Researcher: The target is a DUF503 domain-containing protein from Bacillales.

Target sequence: MIVYVEVEYQIPDAHSLKEKRAVLQRMITRTKQKFNVSIAEIDHQNVWQRTRLALAVVSSSKPSAEREINNALHFLQSNPAWEQLEVWRDYF

Starting nanobody, numbered sequentially along the chain: EVQLVESGGGLVQAGGSLRLSCAASGSIVSDYIVGWYRQAPGKQRVVVASIIEDDLIAYSNSVKGRFTISRDNAKNTVYLQMNSLKPEDTAVYYCWLMDRRANDYWGQGTQVTVSS

This is the structural model for those sequences.
């Protein structure tokens, strides 16, 4: 099964795409290193103050997949430079 | 067994400065993501500053340019230097650590009150 999440953040103090992308790439890289999840920016790539990330976990255990994705989301939320706008979750 | 003790809170006039300290025991702060959260009356606890890595330090928009988070590994202590304080900064401030498995550790909190 697949647990799939899309999460959208606002980055109100981003003053350039370079500034946004530097922080975003570091957070994506660390998420991949810390957790067994697939993660990528899927929208707003050219917008300074917004990003939409998709996360996915494949597992035979739904509780295990949900824990892994929730831990990754918790790590992402520890970044005070962005504010969560919405989160959407689905299962396949 | 991870214990965090905050100090340095108090009453200060707008425009003033405070330095918060968070002494850690039972852990080594360099092995953790470290940060400060605050909780204003009737509001949710929110992160205002984090050291995610040695070279990845982030601030909320509301404190960027006024607050500085730092870490002294020799003293196993995390600091928050708060300058140009505003009444809106009035809150209980919590020291926070996150381990590699995304477990949180919290201090007891220290009150900061900024009067106009």
């Amino acid at each position: 099964m697949i647990v799939y999440v899309e999460v959208e953040y606002q980055i109100p103090d981003a003053h350039s795409l370079k500034e946004k992308r530097a922080v975003l790439q570091r957070m994506i890289t660390r998420t991949k290193q810390k957790f067994n999840v697939s993660i990528a920016e899927i929208d707003h790539q050219n917008v300074w103050q917004r990003t939409r990330l998709a996360l996915a976990v494949v597992s035979s255990s739904k509780p295990s997949a949900e824990r892994e994705i929730n831990n990754a989301l918790h790590f992402l939320q520890s970044n005070p430079a962005w504010e969560q706008l919405e989160v959407w979750r689905d299962y396949f | 067994e991870v214990q965090l003790v905050e100090s340095g809170g108090g009453l200060v006039q707008a425009g003033g400065s405070l330095r918060l300290s968070c002494a850690a025991s039972g852990s080594i702060v360099s092995d953790y993501i470290v940060g400060w959260y605050r909780q204003a009356p009737g509001k949710q606890r929110v992160v205002v500053a984090s050291i995610i890595e040695d070279d990845l330090i982030a601030y909320s928009n509301s404190v960027k340019g006024r607050f500085t988070i730092s870490r002294d590994n020799a003293k196993n202590t995390v600091y928050l230097q708060m300058n140009s304080l505003k009444p809106e900064d009035t809150a209980v401030y919590y020291c926070w650590l996150m381990d590699r498995r995304a477990n949180d550790y919290w201090g007891q909190g220290t009150q900061v009150t900024v009067s106009s």

Modeller: Every structure here, and every gain, loss or tie, is computed rather than measured.

Researcher: The first trial puts aspartate in place of Glu53 and tyrosine in place of Leu56, both in the binder's CDR2. What happens?

Modeller: The pair is predicted to bind better and is carried forward. Glu53 forms salt bridges with the target's Arg26 and Arg30, and the shorter aspartate keeps only Arg30. Tyrosine lies against Arg26 as leucine does, but also hydrogen-bonds to the target's Asn79. That added bond may help, though the two substitutions aren't separated.

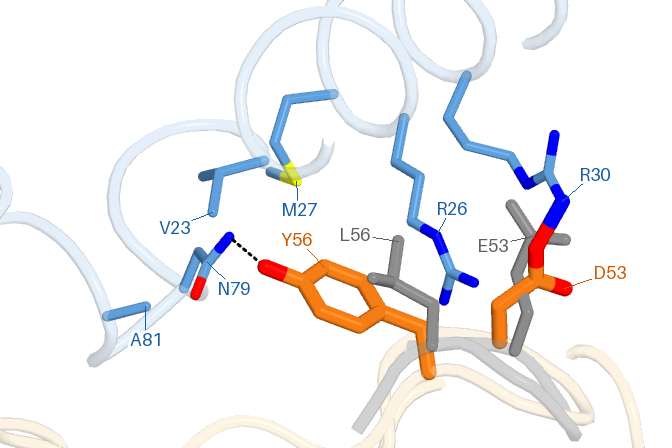
Tyr56 and Asp53 near the target's Arg26, Arg30 and Asn79, with old side chains gray, new ones orange and target residues blue. Only one of the repeated predictions is pictured each time, with dashes for its possible hydrogen bonds; a bond that most other predictions lack is treated as absent in the text.

Researcher: What about valine in place of Tyr56, with histidine in place of Met98 in CDR3?

Modeller: That ranks far worse and is dropped. No reliable binding arrangement emerges, so I can only describe what is removed: tyrosine's contacts with the target's Arg26 and Asn79, and methionine's fit against its His74 and Phe75.

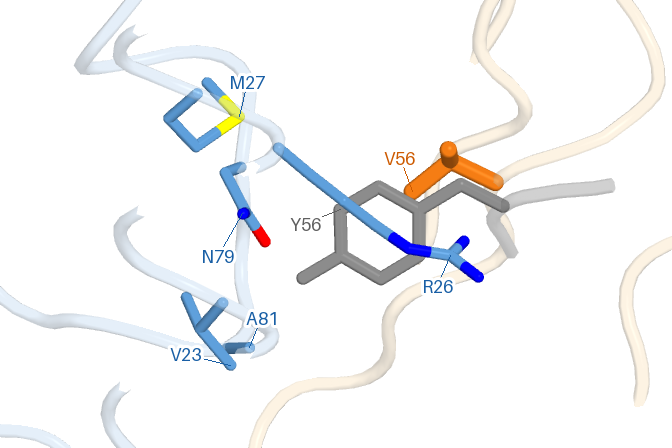
Valine in place of Tyr56, overlaid on the earlier pose beside the target's Arg26 and Asn79.

Researcher: And serine in place of Ile28 in CDR1, with tryptophan in place of Ile52 in CDR2?

Modeller: The modelled interaction gets stronger, making this the best design so far. Position 28 makes no lasting contact either way. Ile52 touches the target's Phe75 and Asn79, while tryptophan also reaches Arg26, Met27 and Arg30. A broad aromatic ring suits such long side chains, so it is the likelier contributor. The binder's Asp54 also gains salt bridges to both arginines, though its Ser50 loses a hydrogen bond to the target's Ser78 backbone.

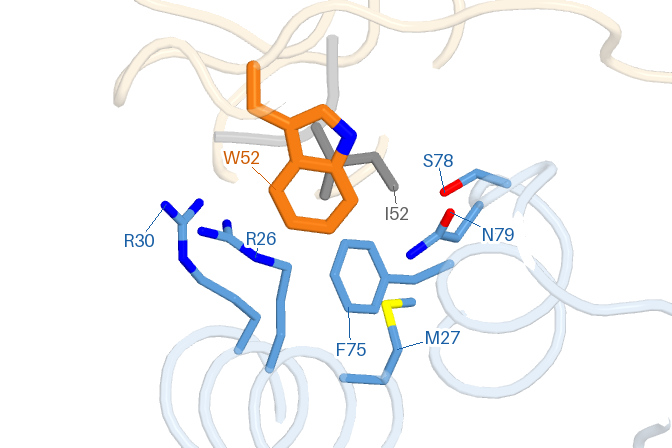
Tryptophan in place of Ile52 among the target's Arg26, Met27, Arg30 and Phe75.

Researcher: How does isoleucine in place of Ser50 in CDR2 fare, with serine in place of Trp96 in CDR3?

Modeller: Predicted binding is greatly reduced, so neither is kept. Ser50 only grazes the target's Pro80, and Trp96 rests against its Ser78. A branched isoleucine might crowd that spot, but the variant has no dependable pose to show it.

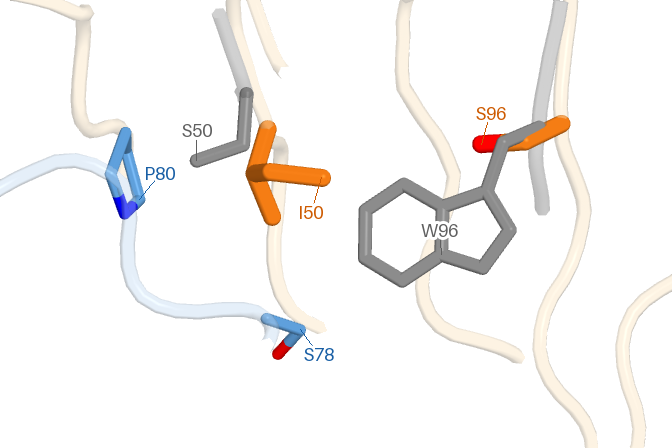
Isoleucine at 50 and serine at 96 near the target's Ser78 and Pro80.

Researcher: Suppose we restore isoleucine in place of Trp52 and leucine in place of Tyr56.

Modeller: The design is predicted to bind far more weakly, so both aromatics stay. Isoleucine still touches the target's Met27, Phe75 and Asn79 but misses Arg26 and Arg30. Leucine cannot hydrogen-bond to Asn79, and the binder's Asp54 loses its salt bridges. This supports the two rings as a pair, without dividing the credit.

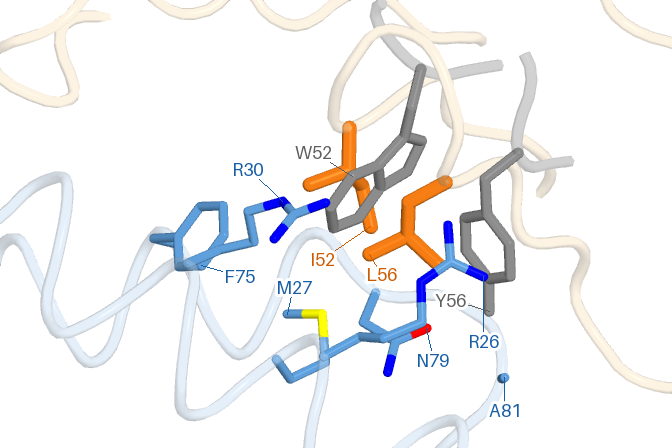
Isoleucine at 52 and leucine at 56 beside the target's Arg26, Arg30, Phe75 and Asn79.

Researcher: What of tryptophan in place of Asp54 in CDR2, with isoleucine in place of Asp99 in CDR3?

Modeller: It ranks worse and is set aside. Trp54 lies against the target's Arg26, Met27 and Arg30, but the salt bridges go, and the binder's Trp52 loses touch with both arginines. The new ring seems to compete for surface already covered. Position 99 merely loses a faint contact with the target's Lys34.

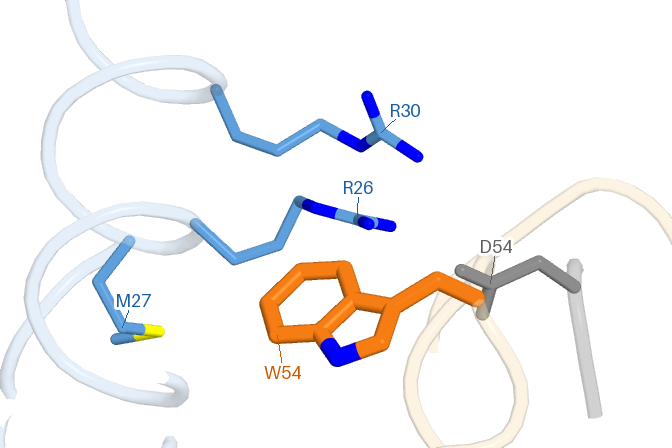
Tryptophan in place of Asp54 beside the target's Arg26, Met27 and Arg30.

Researcher: Next is glutamate in place of Tyr56, with isoleucine in place of Tyr59, also in CDR2.

Modeller: The modelled interaction gets much weaker, and both tyrosines remain. The variant's placement is too uncertain to read contacts from. Tyr59 only brushes the target's Pro80 and Ala81, so I suspect the loss of Tyr56 more.

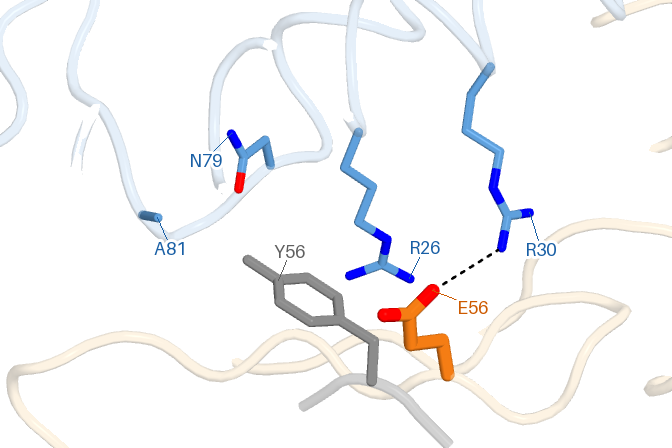
Glutamate in place of Tyr56 near the target's Arg26 and Asn79.

Researcher: And methionine in place of Tyr59, with glycine in place of Trp96?

Modeller: Predicted binding is essentially unchanged, and the best design so far stands. Methionine skims the target's Pro80 and Ala81 just as tyrosine does. Glycine gives up the contact with the target's Ser78, which the binder's Met98 picks up. Neither original ring appears essential.

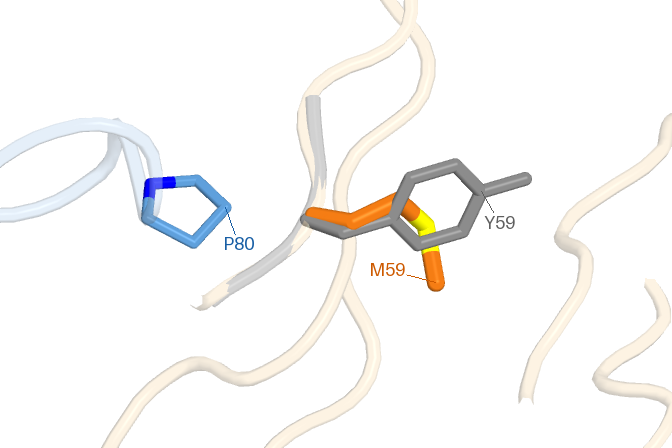
Methionine in place of Tyr59 beside the target's Pro80.

Researcher: What does aspartate in place of Tyr56 do, with histidine in place of Met98?

Modeller: That design is predicted to bind far worse and is discarded. The binder shifts position. Asp56 pairs with the target's Arg30 instead of contacting Arg26 and Asn79, while the binder's Asp53 loses Arg30 and its Asp54 loses Arg26. His98 touches the target's His74 where methionine touches Phe75. The new salt bridge apparently comes at the expense of existing ones.

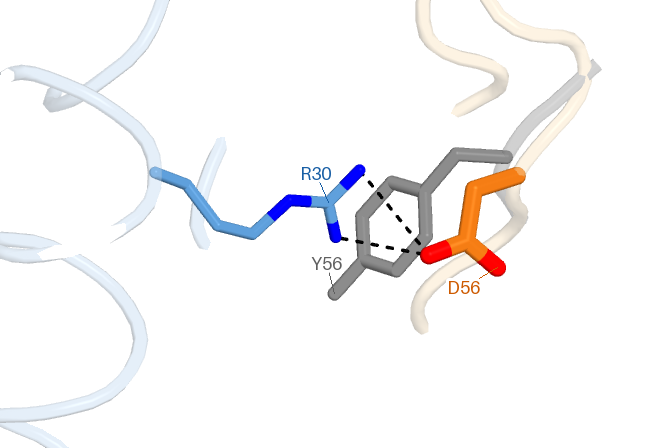
Aspartate in place of Tyr56 by the target's Arg30, with the old binder overlaid on the new pose.

Researcher: Take alanine in place of Ser50 and methionine in place of Asp53, both in CDR2.

Modeller: Far weaker binding is predicted, so both are left behind. Alanine sits more closely against the target's Pro80, but uncharged methionine forfeits the Arg30 salt bridge and hardly reaches Lys34. The binder's Trp52 also loses Arg26. The missing charge is a plausible cause.

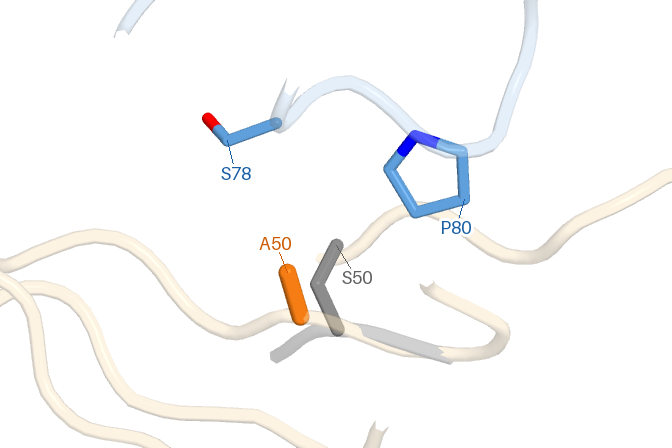
Alanine in place of Ser50 near the target's Ser78 and Pro80.

Researcher: How about asparagine in place of Asp54, with tyrosine in place of Trp96?

Modeller: This ranks far worse, with no trustworthy pose, and is not kept. Asparagine resembles aspartate in shape but lacks the charge that pairs with the target's Arg26 and Arg30. Since position 96 tolerates glycine in an earlier trial, I lean toward that explanation, though tyrosine could contribute.

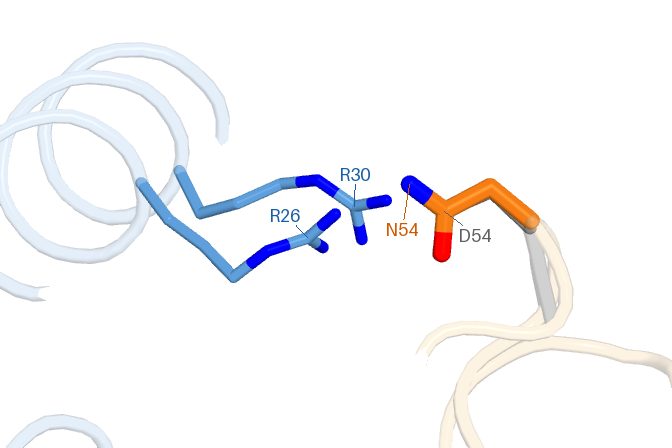
Asparagine in place of Asp54, overlaid on the earlier pose beside the target's Arg26 and Arg30.

Researcher: And serine in place of Trp96, with phenylalanine in place of Arg100, both in CDR3?

Modeller: Predicted binding is improved, and this becomes the best design so far. Arg100 scarcely meets the target's Lys34, a like charge. Phenylalanine nestles among Arg30, Lys34, Phe35 and Phe75, where aromatic rings and the hydrocarbon stretches of basic side chains suit it. The binder's Arg101 gains a hydrogen bond to the Lys34 backbone and a salt bridge with the target's Glu68, while Asp54 now pairs only with Arg26. Ser96 makes no lasting contact, so Phe100 probably drives the gain. Serine's presence here also points to Ile50 as the trouble in the fourth trial.

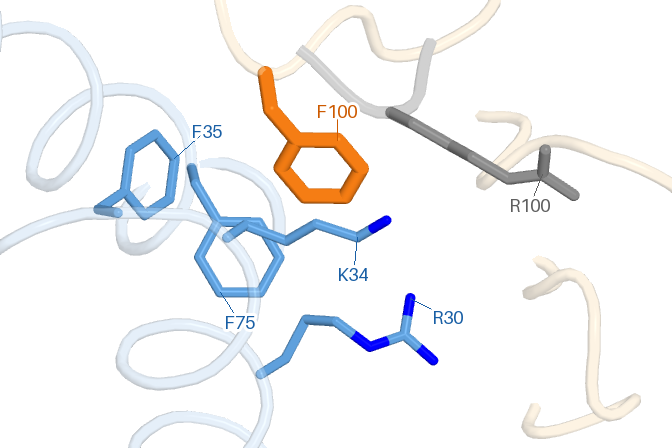
Phenylalanine in place of Arg100 among the target's Arg30, Lys34, Phe35 and Phe75, with the old binder overlaid on the new pose.

Researcher: What follows from leucine in place of Asp54, with tyrosine in place of Arg101 in CDR3?

Modeller: The modelled interaction becomes far weaker, and both charged residues stay. No convincing pose is found. The substitutions remove the partners of the target's Arg26 and Glu68 at once, so either could be responsible.

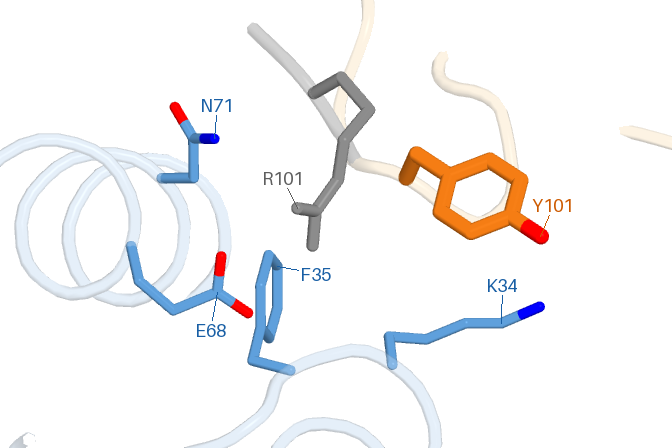
Tyrosine in place of Arg101, overlaid on the earlier pose near the target's Lys34 and Glu68.

Researcher: Then proline in place of Asp54, with lysine in place of Phe100?

Modeller: The pair is predicted to bind much worse and is dropped. Proline loses the salt bridge to the target's Arg26 and only grazes Arg30. Lysine keeps just a faint touch on the target's Phe35, and its positive charge is probably unwelcome near Arg30 and Lys34. The binder's Tyr56 also loses its hydrogen bond to Asn79.

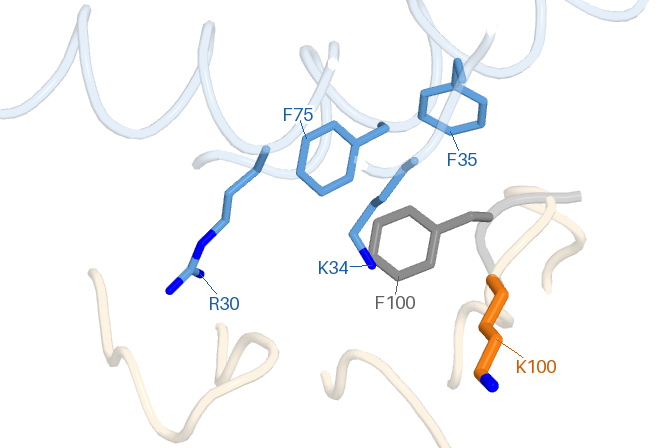
Lysine in place of Phe100 near the target's Arg30, Lys34, Phe35 and Phe75.

Researcher: What about leucine in place of Ile33 in CDR1, with histidine in place of Tyr59?

Modeller: Predicted binding is reduced, so neither is adopted. Ile33 rests against the target's Phe75, whereas leucine meets Ser78 instead, and the binder's Phe100 loses Arg30 and Phe35. His59 remains as peripheral as tyrosine. Isoleucine's branching may matter for seating the neighbouring loop.

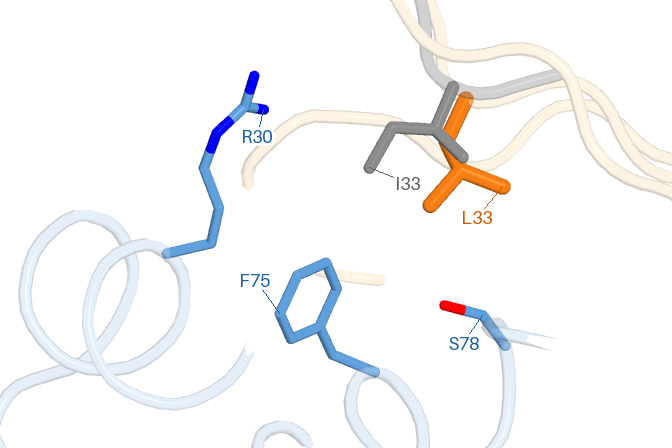
Leucine in place of Ile33 near the target's Arg30, Phe75 and Ser78.

Researcher: And glutamate in place of Tyr56, with leucine in place of Met98?

Modeller: It ranks far worse, leaving the best design so far intact. Glutamate forms a salt bridge with the target's Arg26, but the binder's Asp54 loses its own, and tyrosine's bond to Asn79 disappears. Leucine loses the target's Phe75 and only skims His74 and Ser78, while the binder's Phe100 loses Arg30 and Lys34. Again, an extra acid seems to displace a salt bridge rather than add one.

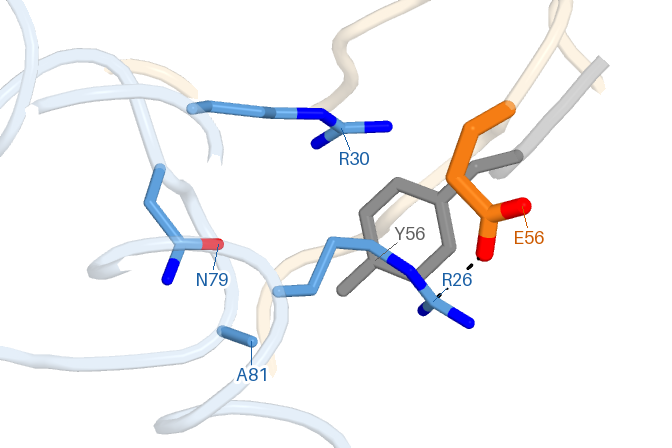
Glutamate in place of Tyr56 beside the target's Arg26, Arg30 and Asn79.

Researcher: Which design is best overall?

Modeller: The one from the twelfth trial, carrying Ser28, Trp52, Asp53, Tyr56, Ser96 and Phe100. It ranks far better than the start, and its interface is confidently predicted.

Final sequence: EVQLVESGGGLVQAGGSLRLSCAASGSSVSDYIVGWYRQAPGKQRVVVASIWDDDYIAYSNSVKGRFTISRDNAKNTVYLQMNSLKPEDTAVYYCSLMDFRANDYWGQGTQVTVSS

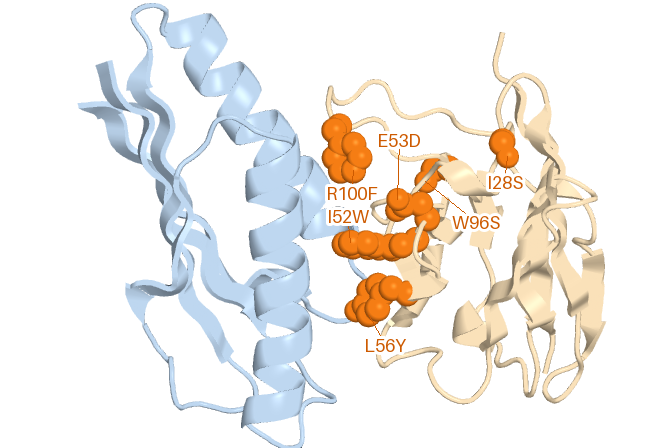
The final complex, with the target pale blue, the binder pale orange and side chains that differ from the start as orange spheres.

Researcher: What does this target want from a binder?

Modeller: The predictions favor aromatic rings across its helical surface, with well-placed charges alongside. The binder's Trp52 covers the target's Arg26, Met27, Arg30 and Phe75, Phe100 extends that cover to Lys34 and Phe35, and Tyr56 combines contact with Arg26 and a hydrogen bond to Asn79. Short acids at binder positions 53 and 54 meet the target's Arg30 and Arg26, while Arg101 pairs with its Glu68. The binder's Ile33 and Met98 supply hydrophobic contact with Phe75. Unchanged throughout, its Asp104 bonds to the target's His74 and its framework Lys64 pairs with Asp13.

Binder positions 28, 59 and 96 look more permissive. Because the substitutions come in pairs, individual lessons remain inferences, but the predictions argue against neutralizing 53 or 54, putting acids or aliphatic residues at 56, adding bulk at 50, reshaping 33 or 98, and placing a positive charge at 100.